Researcher: The target is a DALR anticodon binding domain-containing protein from Actinomadura.

Target sequence: MLVITVDPARVVTGVINEGTAFGRADVPHMDWDDRPRTWRNPGFVVRYAYARAAWTERWAGEMGVPAGEPHIEAEAERCFAERLADLPGRAAQAEREQDPRPFAFCLERLAAAYHDVHEHCPALPKGDEKPGAAHASRVTLARAARVALGNGLTMVGETPRERI

Starting minibinder: MTKLEKIIVAAVQKAVDKQPKSFKKSGGPKTFPKPFTAEVEFEGKKYSVTLKNVEANLIGGEITKLFVFAEVKEIN

Folding the sequences together gives this model.
């Protein structure tokens, strides 16, 4: 029997293709604390990751950086793709068990992974940099993050917001 | 991925692409329990791929992981 692991960029493409249907299950609502608005509050971590991804897409559009073919080379990007792939199974588990926490934890890990991508693999050109294939790929990663985190927040009973 | 793996994935992806939207939805592995054969063109050459016990993890219709018994033969 062969076991074939496909390029993790396909995960990113698949999330975007599935859109608002990605990772959907009937997940019970989560009651993350609204405060404090710090990195120690898991609700804040998730909400802020969504906002970051949404702003990255918006700013890229204004700067003329198009979304492009995703490719995964950095460790942060691979970790992010793996966290995306984890979501559907954890959503199904949360529905089956009627417990939102396995899914909520998975969202926290995804959010942390996207924060690492944003920090170490920026989608927006700095200074005099010209946009290239790496920037376009990272705009696509931001789009996948917005889709996945937006779906996740909605499933646990929150409204995704660009201002937090 | 090796050349052989790319050909096998392409063969299974063709079968997945023919399935309804509900089959392509992410969430648990999707299966083709009965053996089947697909033709795949790869780098200008044609291959006949015989596939058995196919299990595929899908996200948005894209194969992300594949468990399979496969036999690949180049054809004219």

Modeller: All structures and changes in binding here are computed predictions, not measurements.

Researcher: What does K25N/G60T do to the starting binder?

Modeller: It is predicted to weaken binding greatly, and no reliable pose emerges. In the binder's loops, K25 only grazes target E18, while G60 hydrogen-bonds to it through the backbone. Branched threonine may not suit a backbone shape that glycine adopts easily. The starting design remains the baseline.

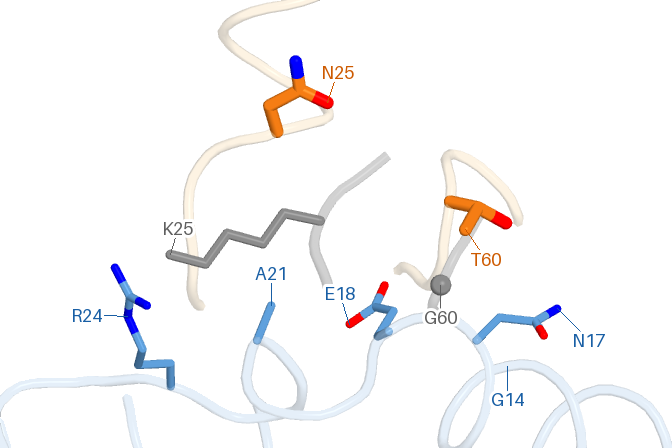
G60T and K25N near target G14, N17 and E18, with old side chains gray, new ones orange and target residues blue. Throughout, dashed lines are the polar contacts of just the one model drawn; some don't hold up in repeat predictions, and the text doesn't count them.

Researcher: And K52S/F69D?

Modeller: This mutant outperforms the baseline in silico and replaces it. On binder strand 4, F69 rests against target M1, whereas D69 hydrogen-bonds to that residue's backbone. Position 52 has no consistent target contact either way. The new bond may help, but neither mutation is tested alone.

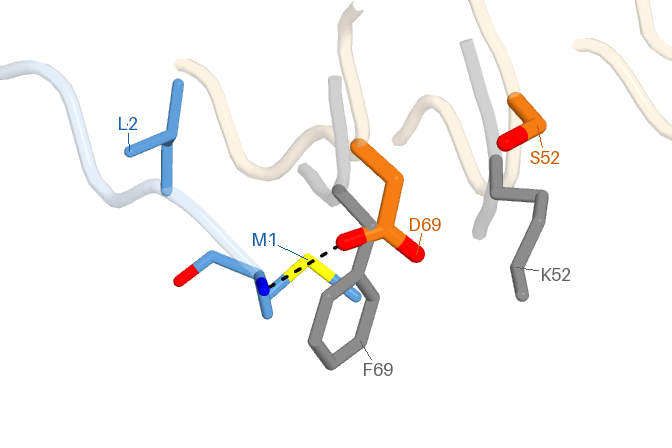
F69D and K52S, with target M1 and L2.

Researcher: On that background, how does K25Q/D69R fare?

Modeller: It is predicted to be helpful and becomes the baseline. Q25 packs against target E18, which lysine hardly reached, and binder N53 gains contact with target M1. R69 gives up aspartate's hydrogen bond and only brushes M1, so that bond appears dispensable.

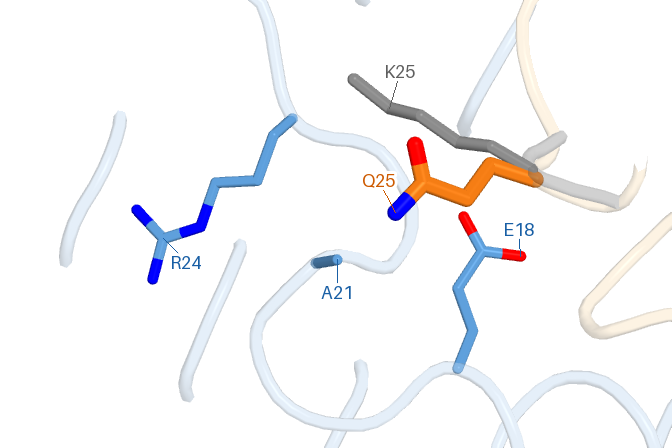
K25Q beside target E18, A21 and R24.

Researcher: What about S26P/E62N/T64Y?

Modeller: It underperforms badly in silico, without a dependable pose. Binder loop residue S26 hydrogen-bonds to target E18 through both backbone and side chain, and proline has neither donor. N62 lacks the charge for E62's salt bridge to target R10, and tyrosine adds bulk where T64 meets target V11. Any of these could be responsible.

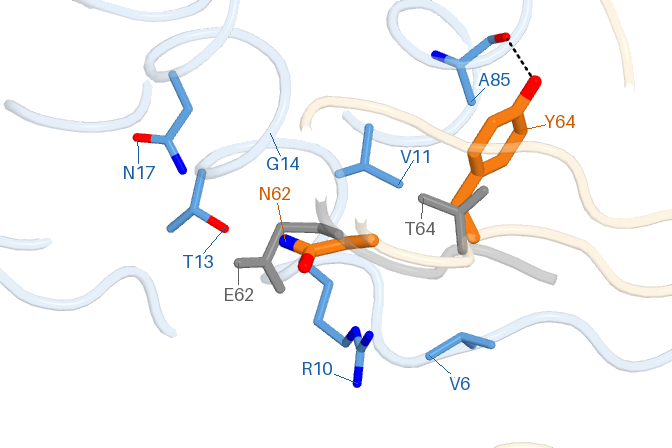
T64Y and E62N near target V6, R10 and V11.

Researcher: How about I8T/K65M?

Modeller: The pair is predicted to weaken binding, so the baseline stays. In binder helix 1, T8 still touches target I4, though threonine offers less nonpolar surface than isoleucine. Position 65 only skims the target strand either way. The contacts give no clear explanation.

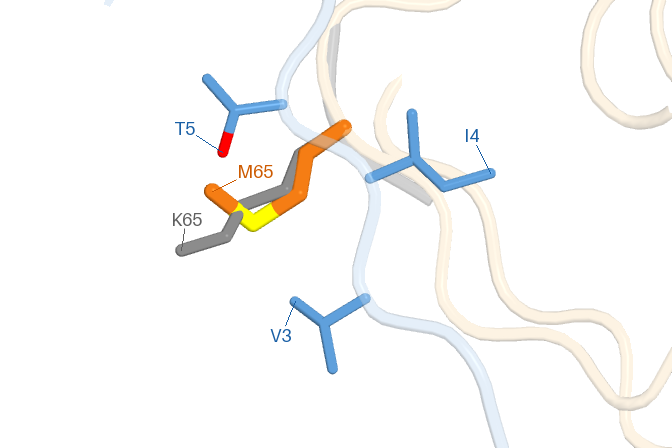
K65M alongside target V3, I4 and T5.

Researcher: What happens with I59D/I63L/F67Y?

Modeller: It is predicted to be very harmful, leaving the pose uncertain. I59, on binder strand 3, lies against target G14, V15, F22 and A85, a nonpolar patch where burying aspartate should be costly. That is my main suspect, although I63 makes glancing contacts and F67 sits on target V3.

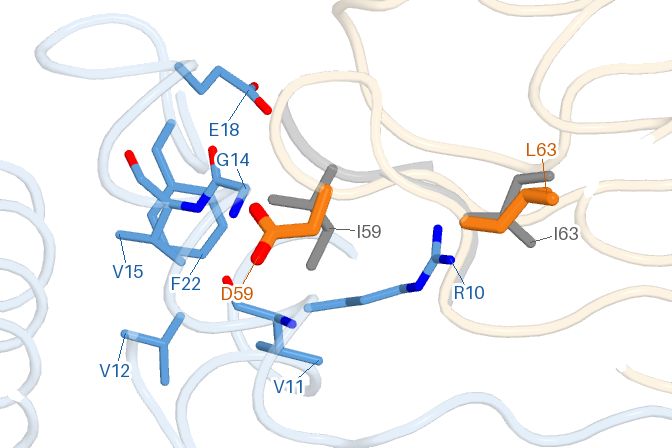
I59D and I63L laid onto the earlier design's pose, near target G14, V15 and F22.

Researcher: And Q25Y/G60N?

Modeller: This one underperforms in silico and is set aside. Y25 loses most of glutamine's contact with target E18. N60 keeps its backbone bond to E18 and packs against target G14 and E18, but loses the bond to target N17. Binder I59 also leaves target A85, suggesting that the region shifts to accommodate the mutations.

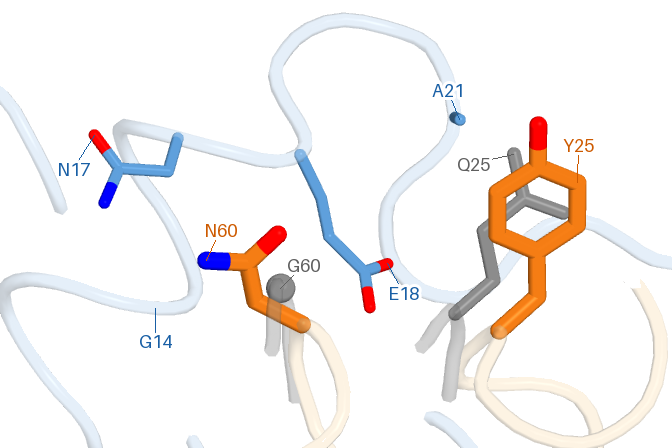
G60N and Q25Y near target G14, N17 and E18.

Researcher: What comes of G28A/F67L/R69D?

Modeller: Together they are predicted to strengthen binding, giving a new baseline. A28 just reaches target A92, L67 keeps the contact with target V3, and D69 restores the bond to target M1's backbone. Binder S26 gains a bond to target G23's backbone, while Q25's packing on target E18 and Q13's bond to target R10 disappear. Both directions of the aspartate–arginine swap now appear in improved mutants, so I cannot credit position 69 alone.

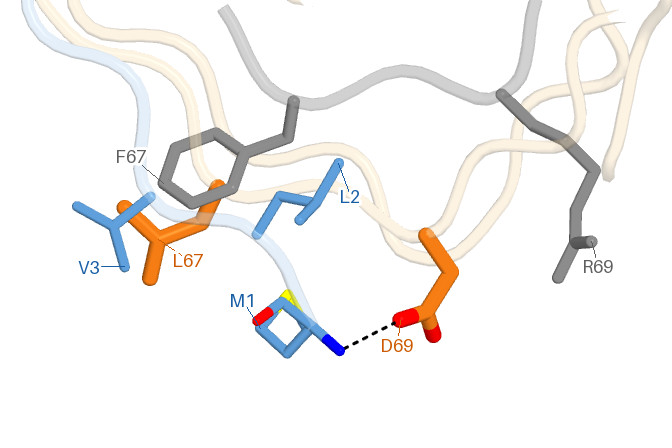
F67L and R69D beside target M1, L2 and V3.

Researcher: How does G60L/L66F compare?

Modeller: It underperforms by a wide margin in silico, with no trustworthy pose. Binder L66 pairs backbones with target I4 and packs against it, where a rigid ring may fit poorly. Leucine also replaces the glycine bonded to target E18, a site that may favor flexibility.

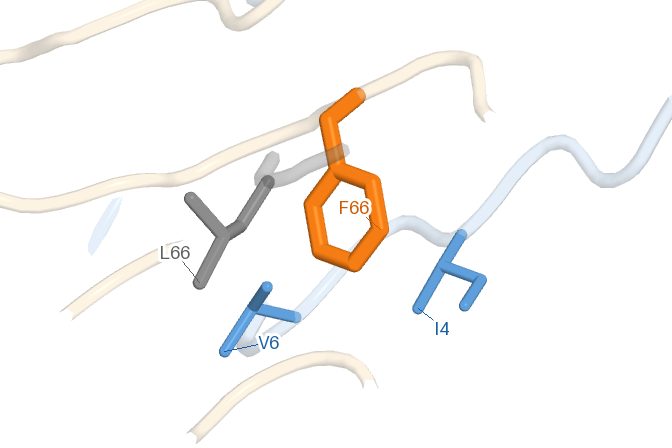
L66F next to target I4 and V6.

Researcher: What about S26I/G27F?

Modeller: Binding is predicted to weaken sharply, and the pose is unresolved. Isoleucine removes the hydroxyl from S26, which bonds to target E18 and G23. Phenylalanine could crowd the loop where G27 passes close to target P88, G89 and A92.

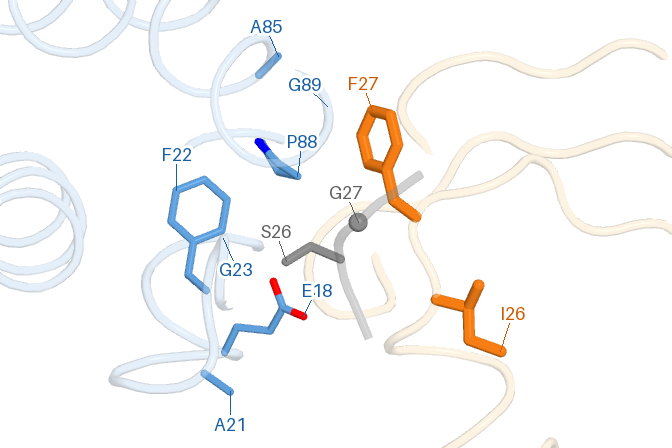
G27F and S26I near target E18, G23, P88 and G89.

Researcher: And L67A/V68Y?

Modeller: The mutant is predicted to be strongly harmful. A67 touches target M1 instead of V3. Y68 keeps the backbone pairing with target L2 and adds packing on L2 and I4, while binder I8 loses target I4. Perhaps the ring displaces the helix contact, or leucine's fit against V3 is missed.

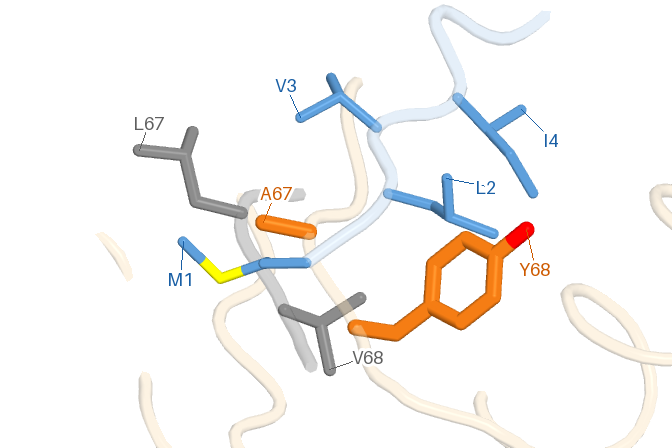
V68Y and L67A along target M1, L2, V3 and I4.

Researcher: What does T64Y/L67I do?

Modeller: It falls far short of the baseline in silico. Y64 retains its backbone bond to target V6 and contact with target V11, and adds packing and a hydrogen bond to target A85. Those gains don't explain the result. I67, like alanine, trades target V3 for M1, which may be the cost.

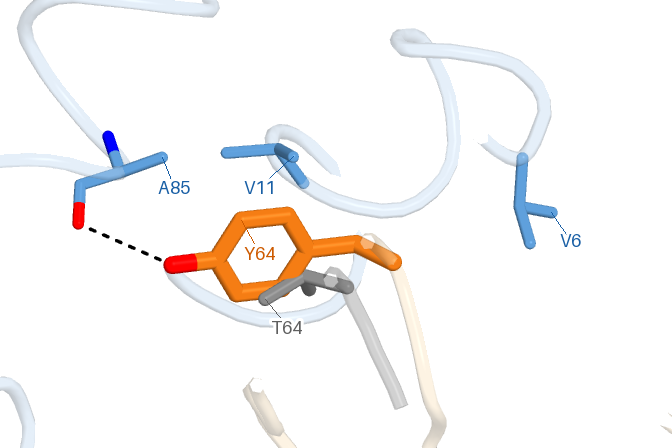
T64Y among target V6, V11 and A85.

Researcher: How about E5W/S26E/I59T?

Modeller: It is predicted to weaken binding severely, and no convincing pose forms. E26 would bring negative charge beside target E18, T59 would offer the nonpolar patch a smaller, more polar side chain, and W5 adds bulk where helix 1 meets target I4. Their effects cannot be separated.

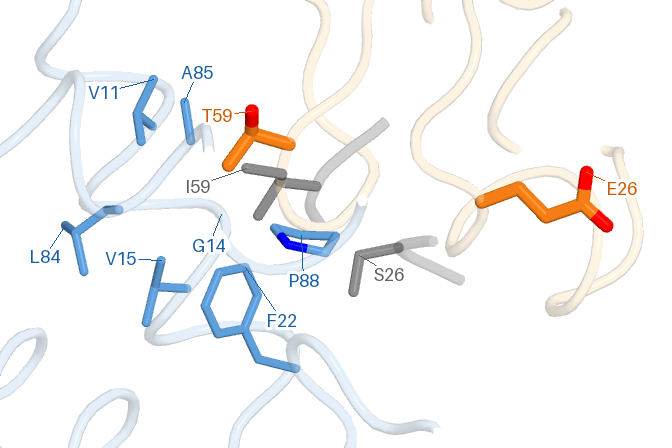
I59T and S26E near target V15, F22, A85 and P88.

Researcher: And S26M/N53F?

Modeller: This mutant underperforms heavily in silico, with no settled pose. Binder loop residue N53 has only slight contact with target M1. Methionine cannot reproduce serine's side-chain hydrogen bonding near target E18, making position 26 the likelier cause.

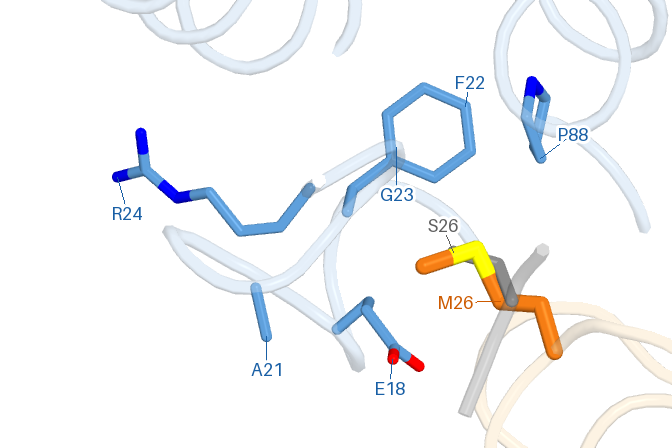
S26M near target E18, G23 and P88.

Researcher: What happens with K6E/I63P?

Modeller: It is predicted to be helpful and is carried forward as the baseline. In helix 1, K6 has no lasting target contact, but E6 forms a salt bridge with target R10, a plausible benefit of reversing the charge. P63, like isoleucine, only grazes target V6, though it could stiffen the backbone. Binder M1 gains a backbone bond to target D7, while binder M1, V9 and L66 stop packing on target I4.

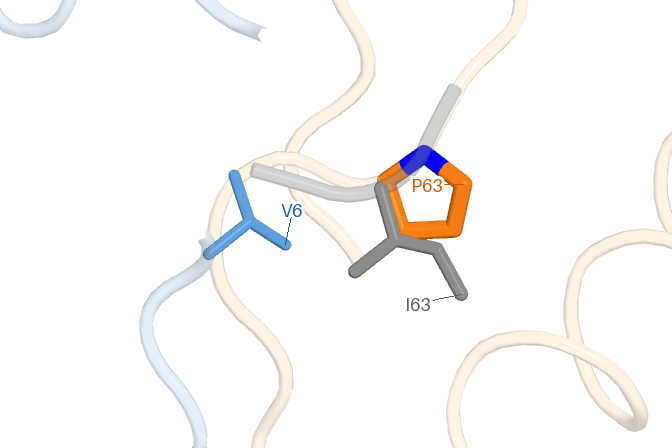
I63P beside target V6.

Researcher: How does V9L/S26H fare?

Modeller: It is predicted to be highly harmful, and the pose is unreliable. L9 enlarges a helix residue resting on target V6. Histidine can hydrogen-bond, but may be too bulky for serine's place among target E18, G23 and P88.

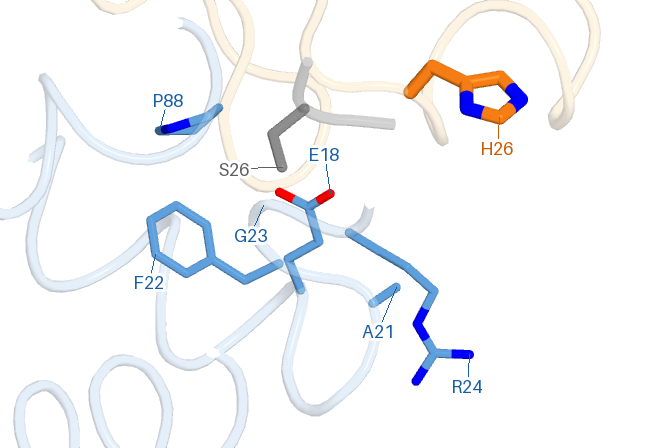
S26H laid onto the earlier design's pose, near target E18, G23 and P88.

Researcher: And L66F/D69E?

Modeller: It underperforms markedly in silico, so the baseline holds. F66 keeps the backbone bond to target I4 and adds packing there, while E69 touches target M1 without aspartate's hydrogen bond. Binder E6 loses its salt bridge to target R10, and binder M1 its bond to target D7, hinting that the helix shifts.

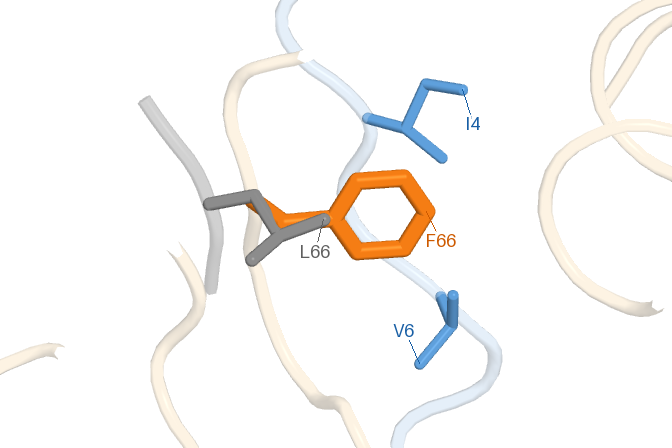
L66F against target I4 and V6.

Researcher: Which design is best overall?

Modeller: The baseline reached with K6E/I63P. It carries K6E/K25Q/G28A/K52S/I63P/F67L/F69D and far outperforms the starting design in silico, with a confidently modelled interface.

Final sequence: MTKLEEIIVAAVQKAVDKQPKSFKQSGAPKTFPKPFTAEVEFEGKKYSVTLSNVEANLIGGEPTKLLVDAEVKEIN

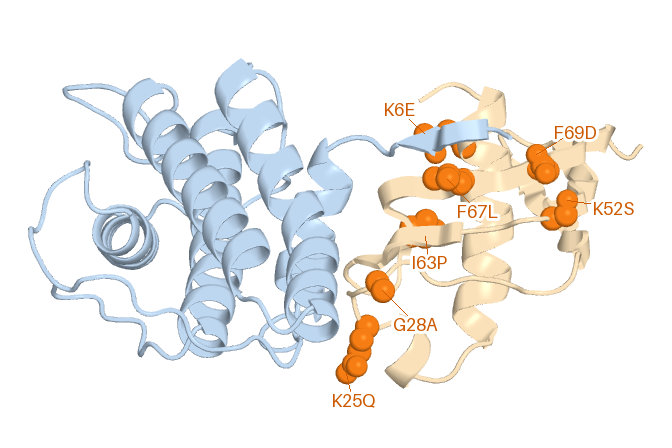
The whole final complex, with the target pale blue, the binder pale orange and side chains that differ from the start as orange spheres.

Researcher: What does this target want from a binder?

Modeller: The predictions favor a strand whose backbone at T64, L66 and V68 pairs with target V6, I4 and L2. Leucine at 67 covers target V3, and aspartate at 69 bonds to target M1, although arginine is tolerated. Helix 1 contributes nonpolar I8 and V9 against target I4 and V6, plus acidic E6 opposite target R10. Hydrophobic I59 covers the patch around target V15 and F22, while small, hydrogen-bonding S26 and flexible G60 engage target E18.

They disfavor replacing S26 or G60, making 59 polar, putting alanine or isoleucine at 67, and placing aromatic rings at 64, 66 or 68, even when these add contacts. Because mutations always come in combination, each preference is an inference from patterns across mutants.